# Mutating an antibody Fv against maize thioredoxin M

The target was the thioredoxin domain of chloroplastic M-type thioredoxin from Zea mays.

Target sequence: SKNAVDEVVVADEKNWDGLVMACETPVLVEFWAPWCGPCRMIAPVIDELAKDYAGKITCCKVNTDDSPNVASTYGIRSIPTVLIFKGGEKKESVIGAVPKSTLTTLIDKYIG

Starting Fv, with heavy and light chains each numbered sequentially: VH: EVQLVQSGAEVKKPGSSVKVSCKASGGISSADSFSWVRQAPGQGLEWMGGIDLVFDTANYAQKFQGRVTITADESTSTAYMELSSLRSEDTAVYYCARRQYLGGRGGRFLTSWGQGTLVTVSS VL: NFMLTQPHSVSESPGKTVTISCTRSSGSIGRYYVYWYQQRPGSAPTTVIYRNSNRPSGVPDRFSGSIDSSSNSASLTISGLKTEDEADYYCQSYDGSLNTWVFGGGTKLTVL

In silico complex, binder last:
Amino acid sequence: SKNAVDEVVVADEKNWDGLVMACETPVLVEFWAPWCGPCRMIAPVIDELAKDYAGKITCCKVNTDDSPNVASTYGIRSIPTVLIFKGGEKKESVIGAVPKSTLTTLIDKYIG
Amino acid sequence: EVQLVQSGAEVKKPGSSVKVSCKASGGISSADSFSWVRQAPGQGLEWMGGIDLVFDTANYAQKFQGRVTITADESTSTAYMELSSLRSEDTAVYYCARRQYLGGRGGRFLTSWGQGTLVTVSS
Amino acid sequence: NFMLTQPHSVSESPGKTVTISCTRSSGSIGRYYVYWYQQRPGSAPTTVIYRNSNRPSGVPDRFSGSIDSSSNSASLTISGLKTEDEADYYCQSYDGSLNTWVFGGGTKLTVL
């Protein structure tokens, strides 16, 4: 697609090293699975964040059923869980389906 | 310092395959990855693909998808690249490069390069 | 996908400063880290800059890297130029849309 990075991008075991670890700007990553009801509640929030912060952060999602090694590497024990990376380092960890304002407060710490 | 030692030069016929090895003298870690980069005579560097040992997954440049296979053997500390259906355009020096994760410092970079392996494809 | 465009060649006298540019054709240069490699004739490449501006151990501090968002480019600057710096130089960055790594076309530095 030629569109700007204003949509949630799928991260997985193949692209993690480039997409997340080689990204200089902040990366927000939601860990989810299709069987997870609360994950459905937070999904539209993540979509909104991708649009609101287009050009400033990258928003990603990891399906834990498809990418168990990414989940285990970061100690994901429950879903949804949101991690925020900056410069390839994990900076924030948020467990559960939280309000958008909780996420924007955390994101704003790493922008500019 | 860890050195990467590649297998020797090869001369191949069109249509055949080549498998180049890359041994890390100090061993390899499950936190490492390897990239394969080639350079045709008088040309620049071209990324072919790599393997991430954390996830045991390989990723390939679109140009080589279907012709290249990259693997690693942790017990022998060796990464491999196999390129099939060789053509004269595949004549190049093939380099392996080790990407190390610095843990908590954010990201990885190519910390060491092998000496290169010349593969010549001639009829 | 995108290209990283470098000048084909640059030359400068010993002791002077040279700058090699690396311009990204689409997408922001600042989103993904830029890496720089030196390749002397007949030798394997070596990494001289990683993550935009960091030097690996053993690389002299006269090598520096920078990012210019306004021109959508990265630069490698070599001050106090020495004859041993005569080499080909390549930049590299990540293609988030194809999940692949891309090298610039390379720049031949001649030290006269």

The structures and binding effects described here, however plausible, were computed and not measured.

## 1. Light S97I

Light S97, in CDR-L3, had no lasting contact with the target. With the starting sequence as the baseline, S97I raised predicted affinity, and the variant became the parent sequence. The isoleucine only grazed target A4, while heavy N59 gained packing against target K14. A larger nonpolar side chain may have suited this edge of the interface, though so slight a contact explained little.

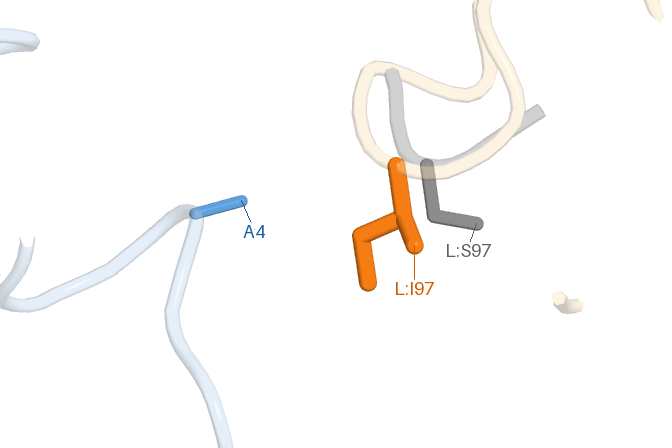
Light S97I beside target A4, with the old side chain in gray, the new one in orange and the target in blue. Only one of the repeated predictions is pictured each time, with dashes for its possible hydrogen bonds; only those that persist from model to model count as bonds in the text.

## 2. Light Y94R

Light Y94, in CDR-L3, lay against G18 and L19 in a target helix. What Y94R did to modelled binding was leave it about as it was, so the parent sequence stood. The arginine formed a salt bridge with target D17 and rested on A22, but light Y32, Y33 and W101 each lost some packing. The new charge pair plausibly offset those losses.

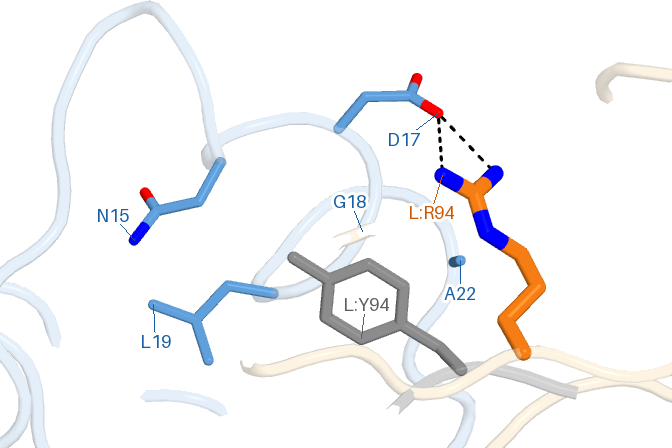
Light Y94R with target N15, D17, G18, L19 and A22.

## 3. Light N99T

Light N99, in CDR-L3, packed against target N15 and hydrogen-bonded to it. When N99T was made, predicted binding went down sharply, and the mutation was dropped. Threonine kept the packing but lost the hydrogen bond. Its hydroxyl sits closer to the backbone than asparagine's amide does, so it probably lacked the reach or geometry to pair with target N15.

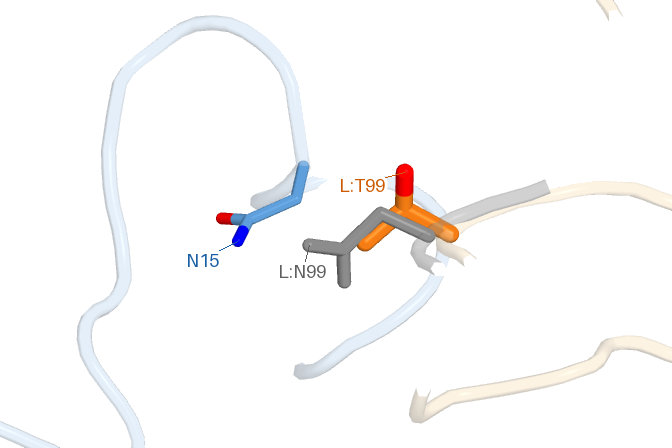
Light N99T beside target N15.

## 4. Heavy R99E/R108K

Heavy R99E/R108K changed two CDR-H3 arginines, both salt-bridged to target D17. The computed outcome was a steep decline in binding, and the parent sequence was kept. The variant could not be placed reliably on the target. Lysine preserved a positive charge, whereas glutamate would be expected to repel D17, but this pairing could not separate their effects.

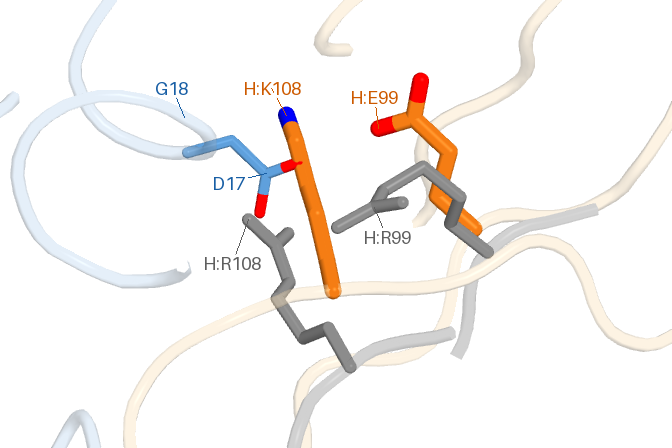
Heavy R99E/R108K, laid onto the parent's pose, with target D17 and G18.

## 5. Light R51N/W101Y

Light R51, in CDR-L2, leaned on target G87 and hydrogen-bonded to its backbone, while light W101, in CDR-L3, covered target A22. For the R51N/W101Y variant, binding was predicted to deteriorate greatly, and neither mutation was retained. Light N51 made no stable contact, and light Y101 exchanged the A22 packing for a hydrogen bond to target D17. Both smaller side chains may have fallen short of their former partners, though neither could be blamed alone.

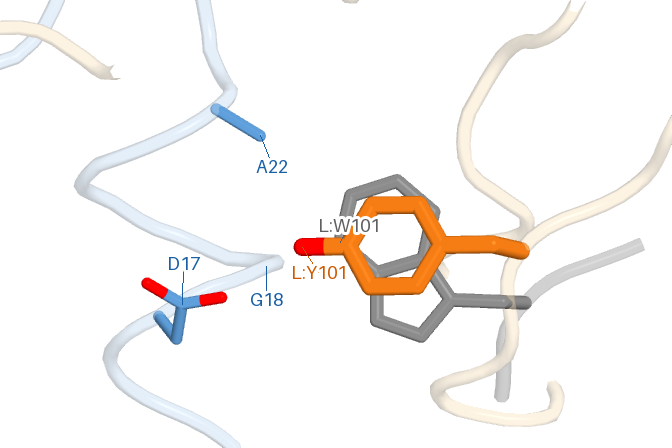
Light W101Y with target D17, G18 and A22.

## 6. Light G30A/R31N

In CDR-L1, light G30 brushed target E24 and T25. Light R31 shared a backbone-to-backbone hydrogen bond with target E24 and also bonded to T58. Relative to the parent sequence, G30A/R31N greatly lowered predicted affinity and was discarded. No dependable bound arrangement emerged, so new contacts offered no explanation. Replacing glycine might have strained the loop, or asparagine might have lacked arginine's reach.

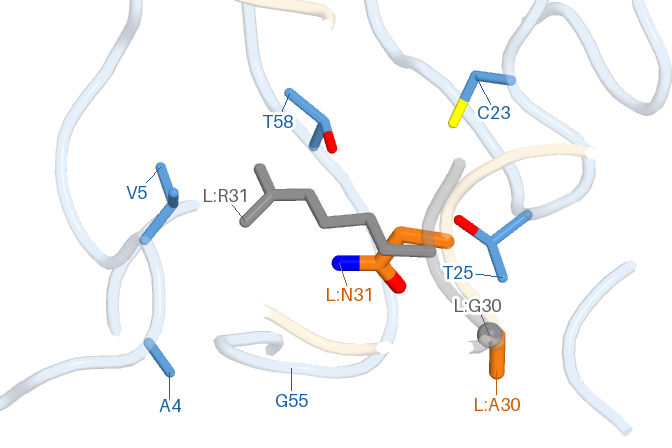
Light G30A/R31N with target A4, V5, C23, T25, G55 and T58.

## 7. Light Y32I

Light Y32, in CDR-L1, nestled against target L19 and C23. The predicted effect of Y32I was to weaken binding severely, so tyrosine stayed. The Fv adopted a different pose, in which the isoleucine merely skimmed target G112. Hydrophobic character alone was apparently insufficient: a branched side chain may not have filled the space as the broad, flat ring did.

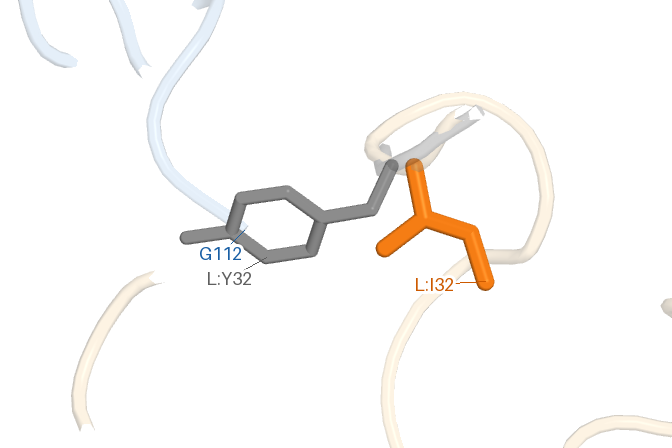
Light Y32I near target G112, with the parent laid onto the new pose.

## 8. Heavy R99E/light R51T

Heavy R99 paired with target D17, and light R51 held the target loop at G87. When heavy R99E and light R51T were made together, computed binding fell steeply, and both were rejected. Again the complex had no trustworthy pose. Charge repulsion at target D17 and loss of reach toward G87 were both plausible causes.

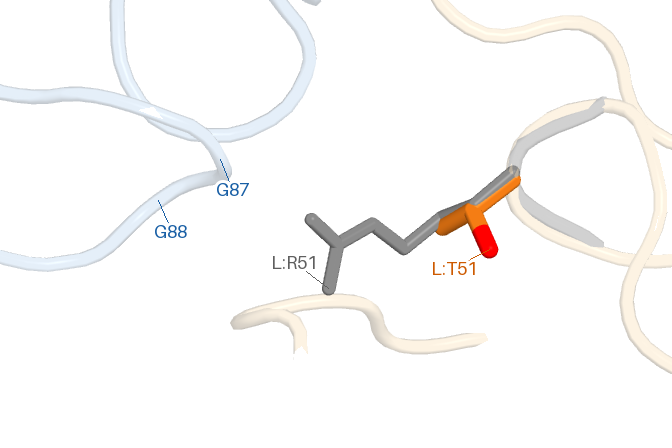
Light R51T, laid onto the parent's pose, with target G87 and G88.

## 9. Heavy R99L

A single change, heavy R99L, replaced one of the arginines bridging to target D17. The result was a large decline in predicted binding, leaving the parent sequence in place. Leucine scarcely reached D17, and light Y33 gained contacts with target G87 while losing C23. This variant isolated heavy position 99 and suggested that its positive charge mattered, consistent with both variants that put glutamate there.

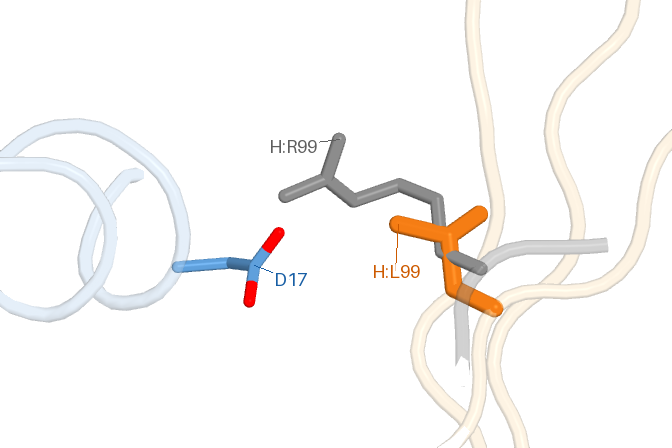
Heavy R99L beside target D17.

## 10. Light Y33S

Light Y33, in CDR-L1, lay across target A22, C23 and E24, with a main-chain hydrogen bond to A22. For the Y33S variant, modelled binding persisted roughly unchanged, and the mutation was not adopted. Serine kept that bond and added hydrogen bonds to the A22 backbone and to E24, while light R51 gained a salt bridge with target E24. Polar contacts apparently compensated for the missing ring.

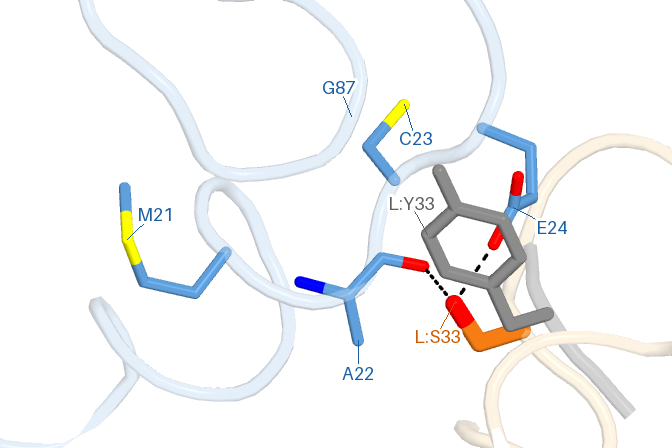
Light Y33S with target M21, A22, C23, E24 and G87.

## 11. Heavy G106T/light W101L

Heavy G106, in CDR-H3, only just met target E89, and light W101 rested on target A22. Against the parent sequence, heavy G106T/light W101L lowered expected affinity substantially and was set aside. Neither new residue held a steady contact, and heavy R108 lost its salt bridge to target D17. The bulky tryptophan may have supported neighboring side chains, but as in variant 5, a second mutation obscured its role.

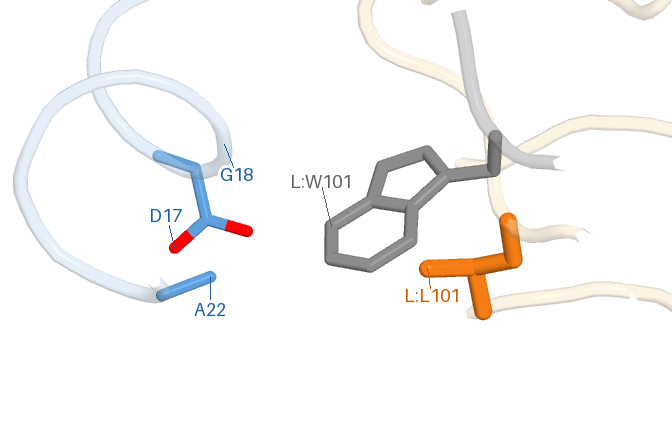
Light W101L with target D17, G18 and A22.

## 12. Heavy T57A

Heavy T57, in CDR-H2, sat against target loop residues E13 and K14. What T57A did to predicted binding was strengthen it, so it joined light S97I in the parent sequence. Alanine touched the same residues, leaving the gain unexplained by contacts. The smaller side chain may simply have fitted more comfortably.

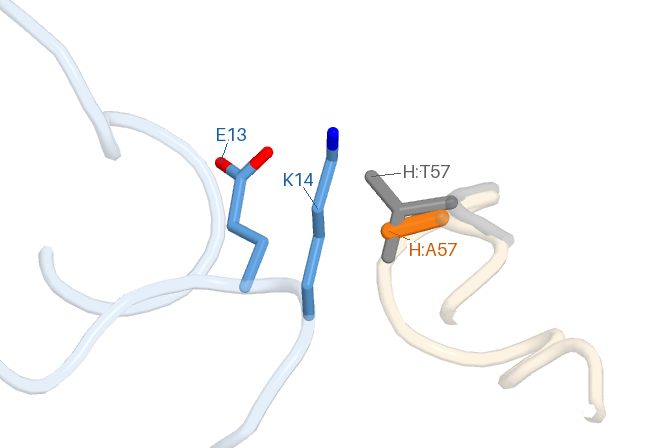
Heavy T57A with target E13 and K14.

## 13. Heavy D52R

Heavy D52, in CDR-H2, placed a negative charge near the likewise negative target D17. When D52R was introduced, computed binding went down, and aspartate was retained. The pose shifted, with the arginine bonding to the backbone of target G18 and packing against C23. Heavy R99 lost its bridge to target D17, heavy F55 its backbone bond to target N69, and heavy A57 its contact with target K14. Accommodating the long side chain probably cost more than relieving the repulsion gained.

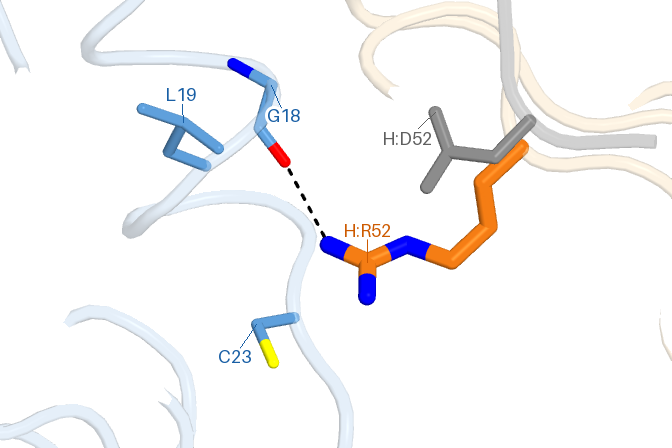
Heavy D52R with target G18, L19 and C23, the parent laid onto the new pose.

## 14. Heavy R105K/light Y33R

Heavy R105K changed a CDR-H3 residue with no persistent target contact, and light Y33R replaced the ring lying over target A22, C23 and E24. The predicted outcome was an improvement in binding, and both mutations were carried forward.

Heavy K105 remained unengaged. Light R33 kept the main-chain bond to target A22, formed a salt bridge with E24 and hydrogen-bonded to the backbones of M21 and G87. Light R51 also bridged to target E24, and light R31 gained contacts with target C23 and G55. Arginine's charge and hydrogen-bond donors plausibly suited this acidic, carbonyl-rich patch, although neither mutation was tested alone.

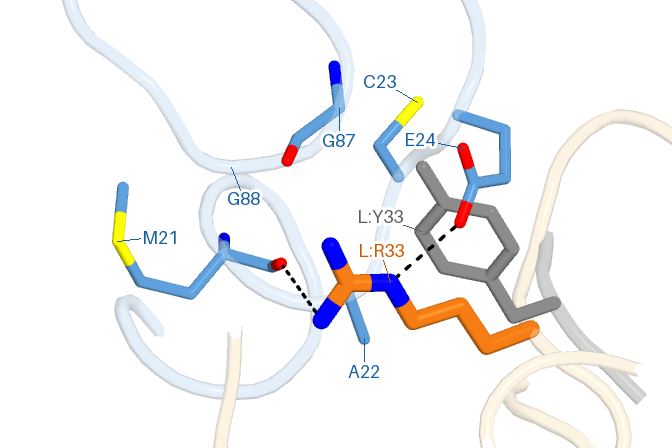
Light Y33R with target M21, A22, C23, E24, G87 and G88.

## The resulting Fv and the target's preferences

The best design combined heavy T57A/R105K with light Y33R/S97I and was predicted to bind far better than the starting Fv, through a confidently modelled interface.

Final sequence: VH: EVQLVQSGAEVKKPGSSVKVSCKASGGISSADSFSWVRQAPGQGLEWMGGIDLVFDAANYAQKFQGRVTITADESTSTAYMELSSLRSEDTAVYYCARRQYLGGKGGRFLTSWGQGTLVTVSS VL: NFMLTQPHSVSESPGKTVTISCTRSSGSIGRYRVYWYQQRPGSAPTTVIYRNSNRPSGVPDRFSGSIDSSSNSASLTISGLKTEDEADYYCQSYDGILNTWVFGGGTKLTVL

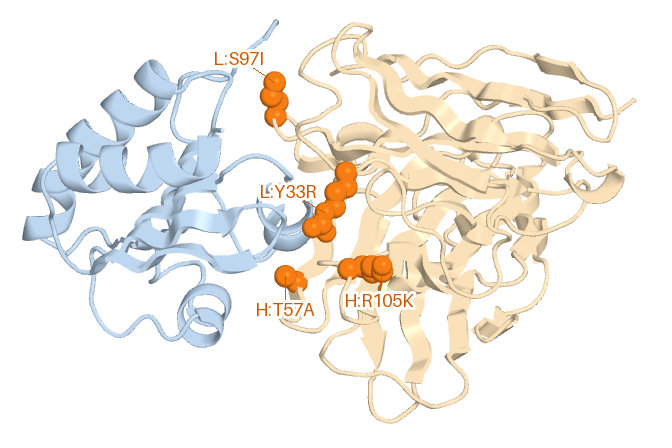
The final complex, with the target in pale blue, the Fv in pale orange and side chains that differ from the start as orange spheres.

The predictions favored positive charge at two acidic target sites: heavy R99 and R108 at D17, and light R33 and R51 at E24. Aromatic side chains supplied much of the packing, with light Y32, Y94 and W101 covering target G18, L19, A22 and C23. Heavy F55, never mutated, lay against target E13, W16, N69 and V70.

Single mutations most clearly supported arginine at heavy 99, an aromatic ring at light 32 and an amide at light 99 facing target N15. They also favored a small residue at heavy 57 and isoleucine at light 97, which finally rested on target V5. Light 33 and 94 tolerated losing their rings when polar contacts took their place.

The predictions argued against neutralizing or reversing heavy R99, swapping light Y32 or N99 for a beta-branched residue, and forcing arginine into heavy 52. Shortening light R31, R51 or W101 also looked risky, although that evidence came only from paired mutations.